# Side-chain chemistry at a minibinder interface with ClpC1

The binding site on mycobacterial ClpC1, the ATP-binding subunit of the ATP-dependent Clp protease, poses a problem of mixed chemistry. Its largely helical surface places nonpolar side chains close to charged ones, so a binder must displace water from the former without stranding the latter.

The target sequence is: MFHLFNERSRQVIVIAQEEARERQHNYLGAEHLLLGLVGEGTGLGARLLATAGVRFENATRVTQQLVPLGQEPPTEKMPFTPGAQRTLELAMTASTSRRQTEICTGHLLLGLVDAADPIIIQIWERLSVDVLDLWDNVRAHLDENLGD

The starting 86-residue minibinder is: SSELYGEEFLEKFMREFERYFDIMMKVYYAFTKKLKEEGATTDEEIEAVVEKYQGFLGEALDIFGDPEKLKKRFANLLRRMYRLRQ

A model of the two together, with the target as the first chain:
């Protein structure tokens, strides 16, 4: 199971959890997966987000504006929200529907766009992201098997 | 699209994924504590801490089985997170 995710995709999720913990969020949401994508910085997901004008610095700023810091003590477990679960499920589907053997950061990005979590939509709006262009670009790369 | 991934398969995938994630974060935080204690900030110093405290890999070795690759992975992650915090 774990071998489906490539090294970069696994780094994205570890970074996402660190971003959630730093904000005292005792959950891992779609917004944290976005921060993990731009924080990883090297895979297809980060590169296409940068082309769309989304970078670690502006994504963290907007996320903090939309999702206030938590005020509860850290918990041992950090469950995935429904939006994060949908993102991961759609990323997996994006890889298998293309008969690809790994889930790369591009599949994670496509899953994030397709899941359309309300917080992610607001981030796109705040950063003036052309979502249709981003969606077209990531699909085009994955359809050509030009992943990470 | 979800028919290739029945509900039972997806539940199992999410459970395994969450376990992997918990293991990786425990190891990550163990290394960050040592980086802070030793004042390691350069790429070489971070790599040295990972080498010195490779015993923290623990359960992560059960998943990957390759300690050299896993040490490189954590060193890369730690360097990336250090740079993001600057």
């Amino acid at each position: 199971m774990f071998h489906l995710f490539n090294e970069r995709s696994r780094q994205v999720i570890v970074i996402a959890q660190e971003e959630a913990r730093e904000r005292q969020h005792n959950y891992l949401g779609a917004e944290h997966l976005l921060l993990g994508l731009v924080g990883e910085g090297t895979g297809l997901g980060a590169r296409l987000l940068a082309t769309a004008g989304v970078r670690f610095e502006n994504a963290t700023r907007v996320t903090q504006q939309l999702v206030p810091l938590g005020q509860e003590p850290p918990t041992e477990k950090m469950p995935f929200t429904p939006g994060a679960q949908r993102t991961l499920e759609l990323a997996m589907t994006a890889s298998t529907s293309r008969r690809q053997t790994e889930i790369c950061t591009g599949h994670l990005l496509l899953g994030l766009v397709d899941a359309a979590d309300p917080i992610i939509i607001q981030i796109w709006e705040r950063l003036s992201v052309d979502v249709l262009d981003l969606w077209d670009n990531v699909r085009a790369h994955l359809d050509e098997n030009l992943g990470d | 699209s979800s028919e290739l991934y029945g509900e039972e398969f997806l539940e199992k995938f999410m459970r395994e994924f969450e376990r992997y994630f918990d293991i990786m974060m425990k190891v990550y935080y163990a290394f960050t504590k040592k980086l802070k204690e030793e004042g390691a900030t350069t790429d070489e110093e971070i790599e040295a801490v990972v080498e010195k405290y490779q015993g923290f890999l623990g359960e992560a070795l059960d998943i990957f089985g390759d300690p050299e690759k896993l040490k490189k992975r954590f060193a890369n992650l730690l360097r990336r997170m250090y740079r993001l915090r600057q």

All structures and binding effects described here come from computation, not experiment. Each variant is compared with the parent, the best design so far, and only a swap that improves on it is carried forward. Residues belong to the binder unless identified as the target's.

## Glu18→Ile

Glu18, in the binder's first helix, rests against target Phe80. Variant Glu18→Ile gives a predicted loss in affinity. No reliable bound arrangement emerges, so contacts cannot explain the loss, although branching close to the backbone may fit poorly here.

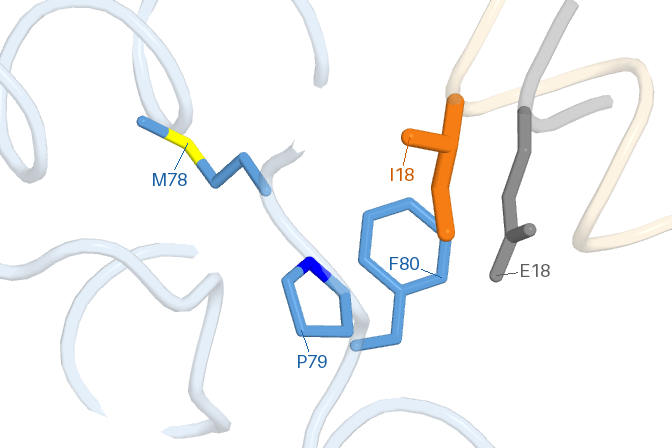
Glu18→Ile near target Met78, Pro79 and Phe80, with the old side chain gray, the new one orange and target residues blue. Here and below, any dashes link polar atoms that lie close in one sampled model; only those that persist from model to model count as bonds in the text.

## Met24→Phe

Met24, also in the first helix, makes no lasting contact with the target. The Met24→Phe variant is predicted to bind far more strongly and becomes the parent. The new ring meets target Phe2, and nearby contacts rearrange, with Glu18 gaining a hydrogen bond to target Gln85. A rigid aromatic group probably covers nonpolar surface that the flexible methionine leaves unused.

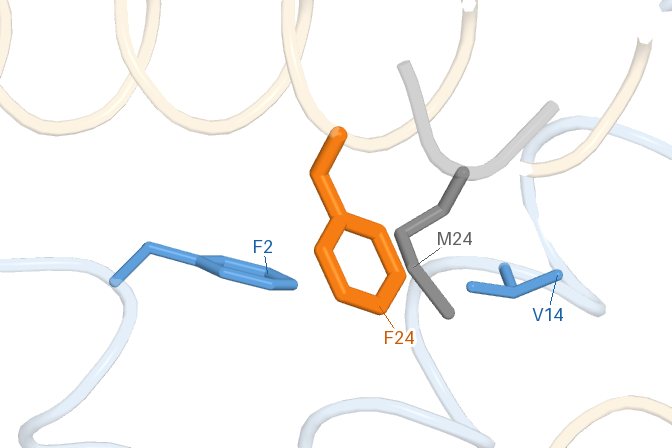
Met24→Phe beside target Phe2 and Val14.

## Glu18→Trp

In this parent, Glu18 touches target Phe80 and hydrogen-bonds to target Gln85. When modeled, Glu18→Trp appears to impair binding. The indole spreads over target Met78, Pro79 and Phe80, but the hydrogen bond disappears and Phe13 parts from target Glu89. The added loop contact may not repay the cost of accommodating so large a ring.

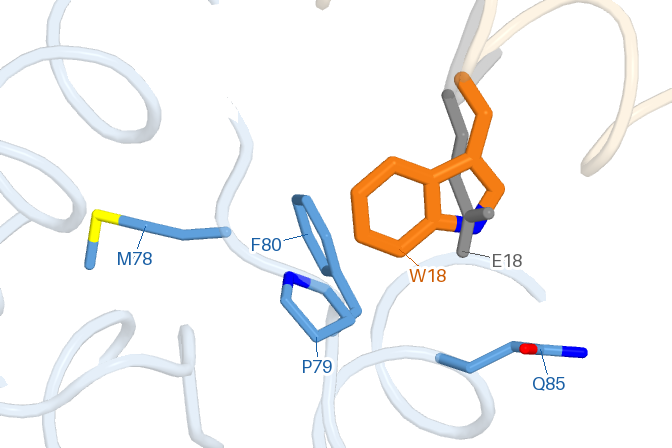
Glu18→Trp with target Met78, Pro79, Phe80 and Gln85.

## Asp22→Pro

Asp22 forms a salt bridge from the first helix to target Lys77. With Asp22→Pro, predicted binding falls sharply, and the binder cannot be placed with confidence. Proline removes both the charge and a backbone hydrogen-bond donor, so the lost bridge and a distorted helix could each contribute.

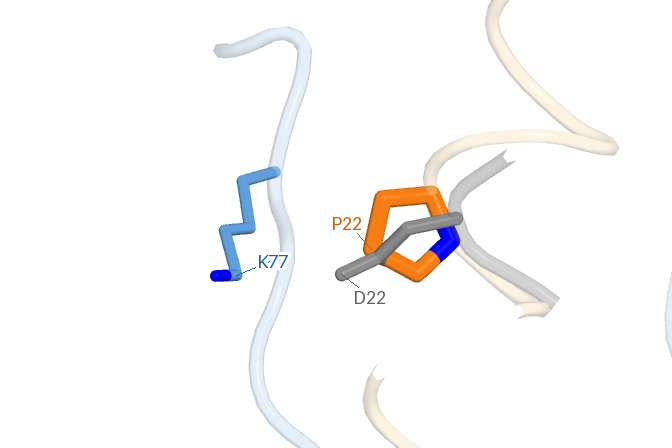
Asp22→Pro near target Lys77, with the variant laid onto the parent's pose.

## Leu10→Met

Leu10, early in the first helix, lies against target Glu89. The Leu10→Met variant shows essentially unchanged computed binding. Methionine keeps the same partner, suggesting that either medium-sized nonpolar chain can supply this contact.

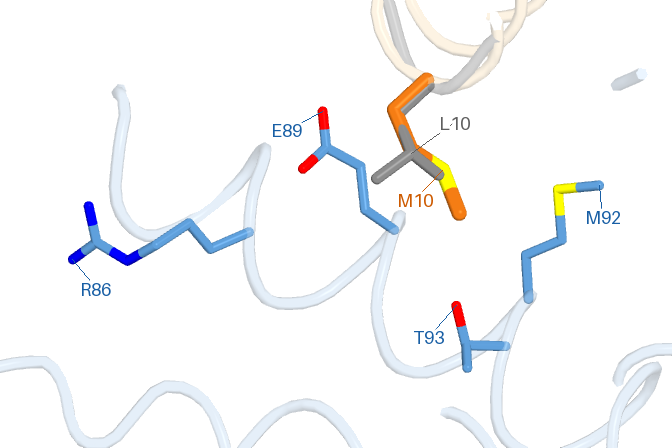
Leu10→Met among target Arg86, Glu89, Met92 and Thr93.

## Arg73→Lys

Arg73, in the fourth helix, touches target Arg10, bringing like charges together. Variant Arg73→Lys yields no appreciable change in predicted affinity. Lysine gives up the direct contact but remains near that arginine, so the electrostatic situation is probably much the same.

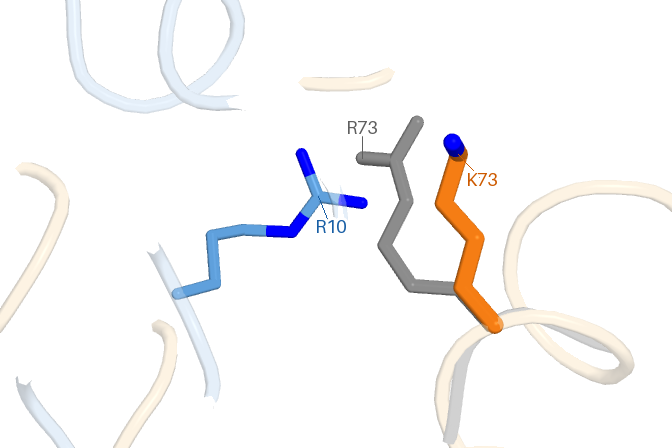
Arg73→Lys opposite target Arg10.

## Tyr28→Trp

Tyr28, late in the first helix, contacts target Val14 and Glu18 and hydrogen-bonds to the latter. The Tyr28→Trp variant is expected to bind far less strongly. Tryptophan retains these interactions, but the fourth helix loses contacts with target Glu7, Arg10 and Ile15. The larger ring may disturb how the two helices sit together on the target, a cost that its own contacts would conceal.

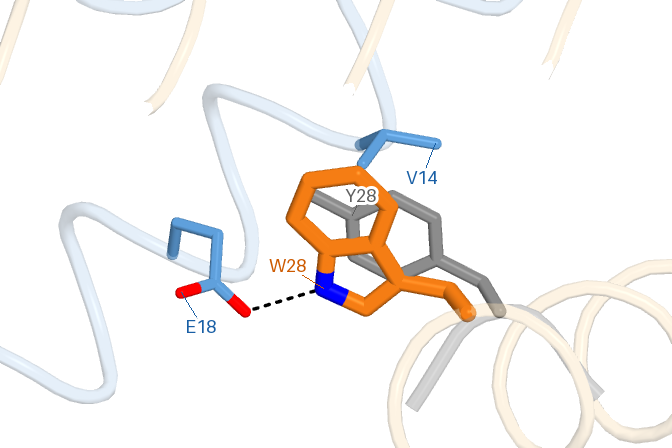
Tyr28→Trp against target Val14 and Glu18.

## Met14→Glu

From the first helix, Met14 reaches target Gln85, Leu88 and Glu89. The modeled swap Met14→Glu appears to impair binding severely. The binder shifts, and the glutamate ends up against target Phe80. A carboxylate is probably unwelcome in the original location, where it would shed water beside a leucine and approach another negative charge.

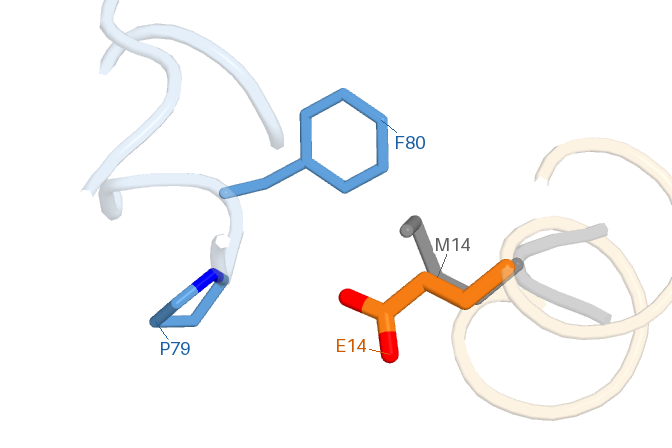
Met14→Glu near target Pro79 and Phe80, with the parent laid onto the new pose.

## Glu18→Phe

The parent's Glu18 lies on target Phe80 while accepting a hydrogen bond from target Gln85. With Glu18→Phe, predicted binding stays about level. The ring contacts both residues, perhaps offsetting the lost hydrogen bond. Since isoleucine and tryptophan fare worse, shape seems to matter more here than charge.

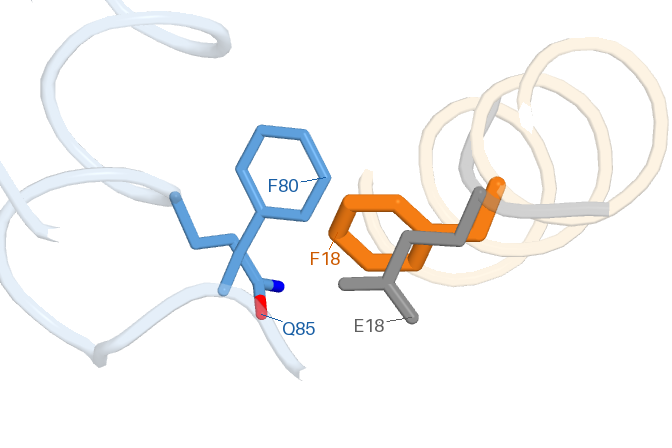
Glu18→Phe alongside target Phe80 and Gln85.

## Tyr5→Phe

Tyr5, in the loop before the first helix, touches target Met92 and Thr93 and hydrogen-bonds to target Thr96. The Tyr5→Phe variant shows about the same predicted binding. Without its hydroxyl, the ring loses the bond but lies against all of these residues. The bond probably adds little, as is common where water can substitute.

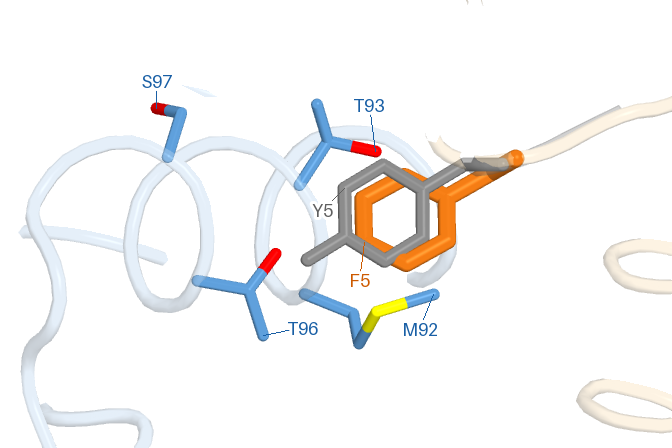
Tyr5→Phe with target Met92, Thr93, Thr96 and Ser97.

## Phe13→Leu

Phe13, in the first helix, sits among target Met1, Phe5, Glu89 and Met92. Variant Phe13→Leu gives a large loss in computed affinity. Leucine reaches only the methionines, and Phe24 also separates from target Phe2. Hydrophobicity alone seems insufficient, and the ring's reach and flat face probably help seat the helix.

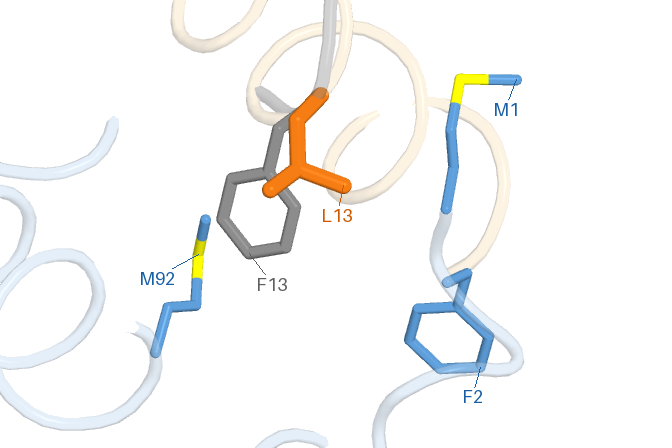
Phe13→Leu near target Met1, Phe2 and Met92, with the parent laid onto the new pose.

## Arg73→Glu

Arg73 still holds its positive charge against target Arg10. The Arg73→Glu variant is predicted to bind far more strongly and becomes the parent, retaining Phe24. Glutamate forms a salt bridge with target Arg10, while Ile63 and Phe64 in the third helix gain contact with target His3 and Arg10, respectively. Replacing repulsion with attraction apparently outweighs the new proximity to negatively charged target Glu7. This would also explain why lysine, which preserves the positive charge, changes little.

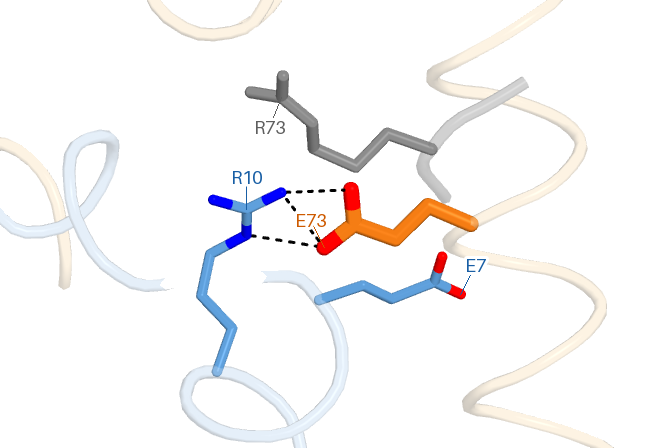
Arg73→Glu beside target Glu7 and Arg10.

## Glu18→Asp

In the new parent, Glu18 touches only target Phe80. Modeling Glu18→Asp appears to leave binding largely unaffected. The shorter acid exchanges that contact for a salt bridge with target Lys77. The trade seems even, perhaps because an ion pair must compete with hydration of both charges.

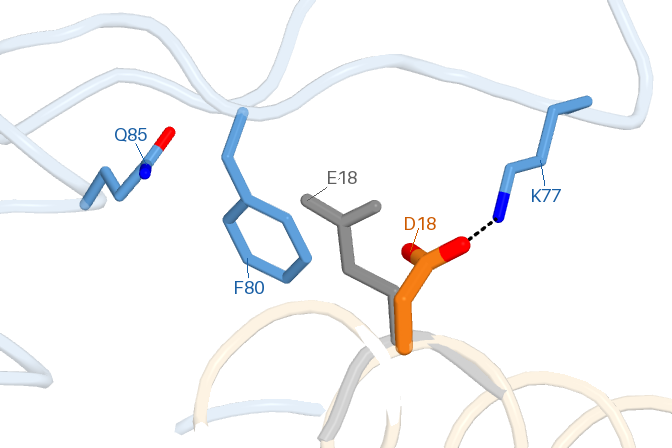
Glu18→Asp with target Lys77, Phe80 and Gln85.

## Glu73→Trp

Glu73 pairs with target Arg10 and lies against target Glu7. With Glu73→Trp, computed binding drops steeply. Tryptophan contacts target Glu7, Arg10 and Gln11 and makes hydrogen bonds involving backbone atoms, but the salt bridge is gone and Phe13 loses target Leu88 and Glu89. Complementary charge appears more valuable here than broader contact.

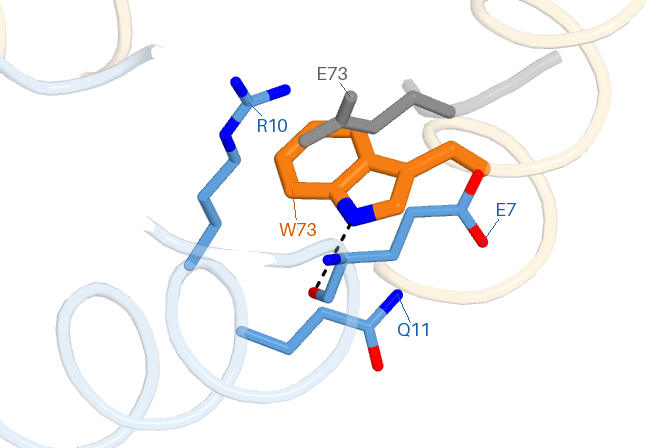
Glu73→Trp against target Glu7, Arg10 and Gln11.

## Phe17→Tyr

Phe17 projects from the first helix into a nonpolar cluster of target Met1, Phe2, Phe5, Ile13, Phe80 and Leu88. The Phe17→Tyr variant shows much poorer predicted binding. Tyrosine keeps all these neighbors except the methionine, yet its hydroxyl finds no hydrogen-bond partner on the target. Burial of an unsatisfied polar group is the likely penalty, possibly with some crowding.

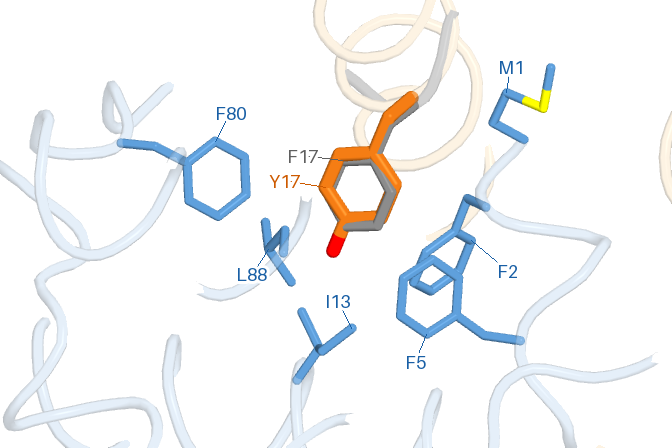
Phe17→Tyr among target Met1, Phe2, Phe5, Ile13, Phe80 and Leu88.

## Glu18→Pro

Glu18 contacts target Phe80 from the middle of the first helix. Variant Glu18→Pro registers a loss in predicted affinity. Proline makes no persistent target contact, and Phe13 and Met25 lose target Glu89 and Gln17, respectively. Because this position accepts both aspartate and phenylalanine, backbone strain is a more plausible cause than the loss of glutamate itself.

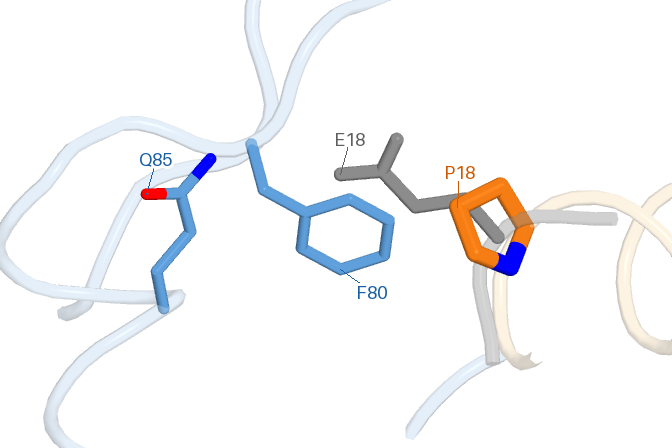
Glu18→Pro near target Phe80 and Gln85.

## Leu84→Lys

Leu84, near the end of the fourth helix, rests on target Ile15 and Phe56. With Leu84→Lys, modeled binding holds roughly steady. Lysine instead forms salt bridges with target Glu19 and Glu22, which apparently compensate for the lost nonpolar contact without exceeding it.

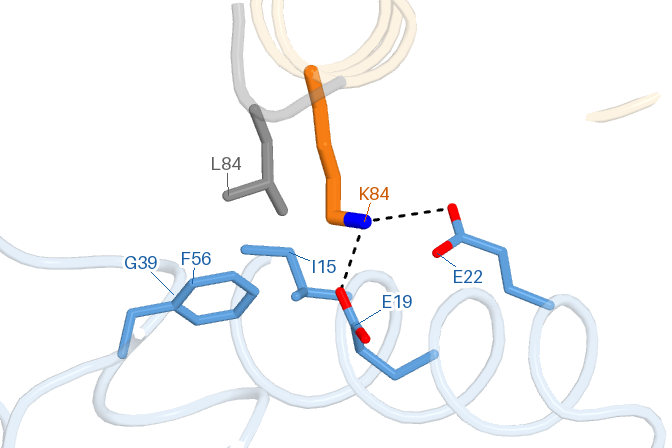
Leu84→Lys with target Ile15, Glu19, Glu22, Gly39 and Phe56.

## Tyr29→Arg

Tyr29, late in the first helix, hydrogen-bonds to target Gln17, Glu18 and Arg21. The Tyr29→Arg variant shows practically unchanged predicted binding. Arginine gains a salt bridge to target Glu18 but also lies against target Arg21, while Arg80 loses its bridge to target Glu40. These gains and costs probably cancel.

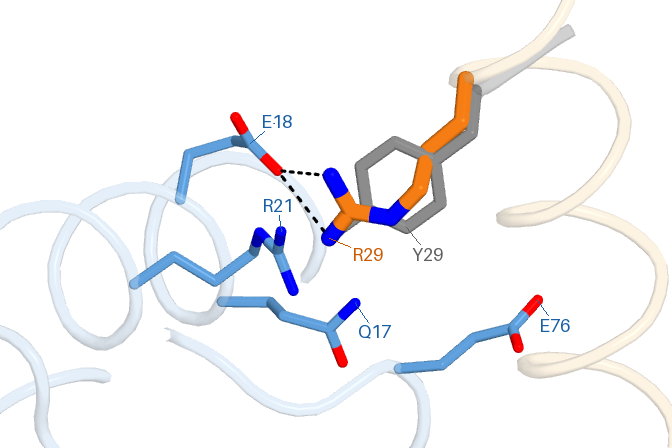
Tyr29→Arg near target Gln17, Glu18, Arg21 and Glu76.

## Met25→Leu

Met25, in the first helix, lies across target Val14 and Gln17. In the model, Met25→Leu appears to make little difference to binding. Leucine preserves both contacts, although Tyr29 loses its hydrogen bond to target Gln17. Moderate nonpolar bulk seems sufficient here.

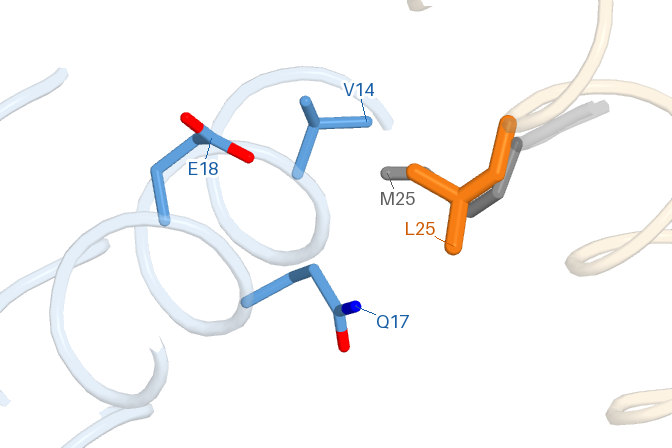
Met25→Leu beside target Val14, Gln17 and Glu18.

## Met24→Phe/Arg73→Glu and the requirements of the site

The best design overall is Met24→Phe/Arg73→Glu, which has a confidently modeled interface and is predicted to bind far more strongly than the starting design.

Its sequence is: SSELYGEEFLEKFMREFERYFDIFMKVYYAFTKKLKEEGATTDEEIEAVVEKYQGFLGEALDIFGDPEKLKKEFANLLRRMYRLRQ

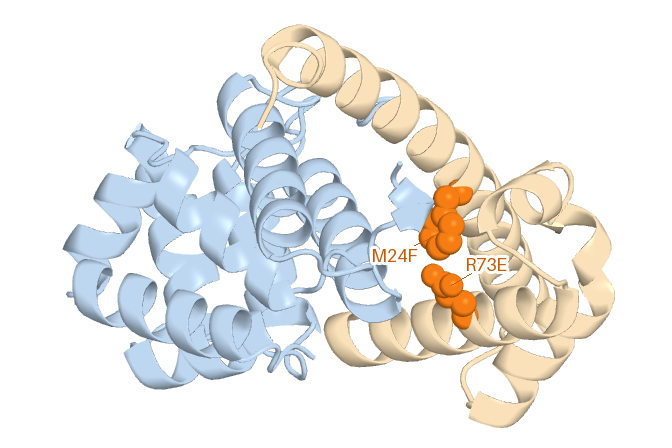
The final complex, with the target pale blue, the binder pale orange and the side chains of Met24→Phe/Arg73→Glu as orange spheres.

The predictions favor a first helix that presents a nonpolar, largely aromatic face. Phenylalanine suits positions 13 and 17, against the cluster around target Met1, Phe5 and Leu88, and position 24, against target Phe2 and Val14. Methionine at 14 and tyrosine at 28 support this face. Phe21 also contacts the target, although no variant tests it. On the fourth helix, position 73 favors an acid opposite target Arg10.

Other positions allow more latitude. Conservative swaps at 5, 10 and 25, basic residues at 29 and 84, and aspartate or phenylalanine at 18 all leave predicted binding about level, so a new salt bridge is not in itself an improvement.

The predictions disfavor proline at 18 or 22, an acid at 14, a hydroxyl on the ring at 17, the smaller leucine at 13, isoleucine at 18, and tryptophan at 18, 28 or 73. They favor intact helices, rings sized to the nonpolar surface, and a negative charge facing target Arg10.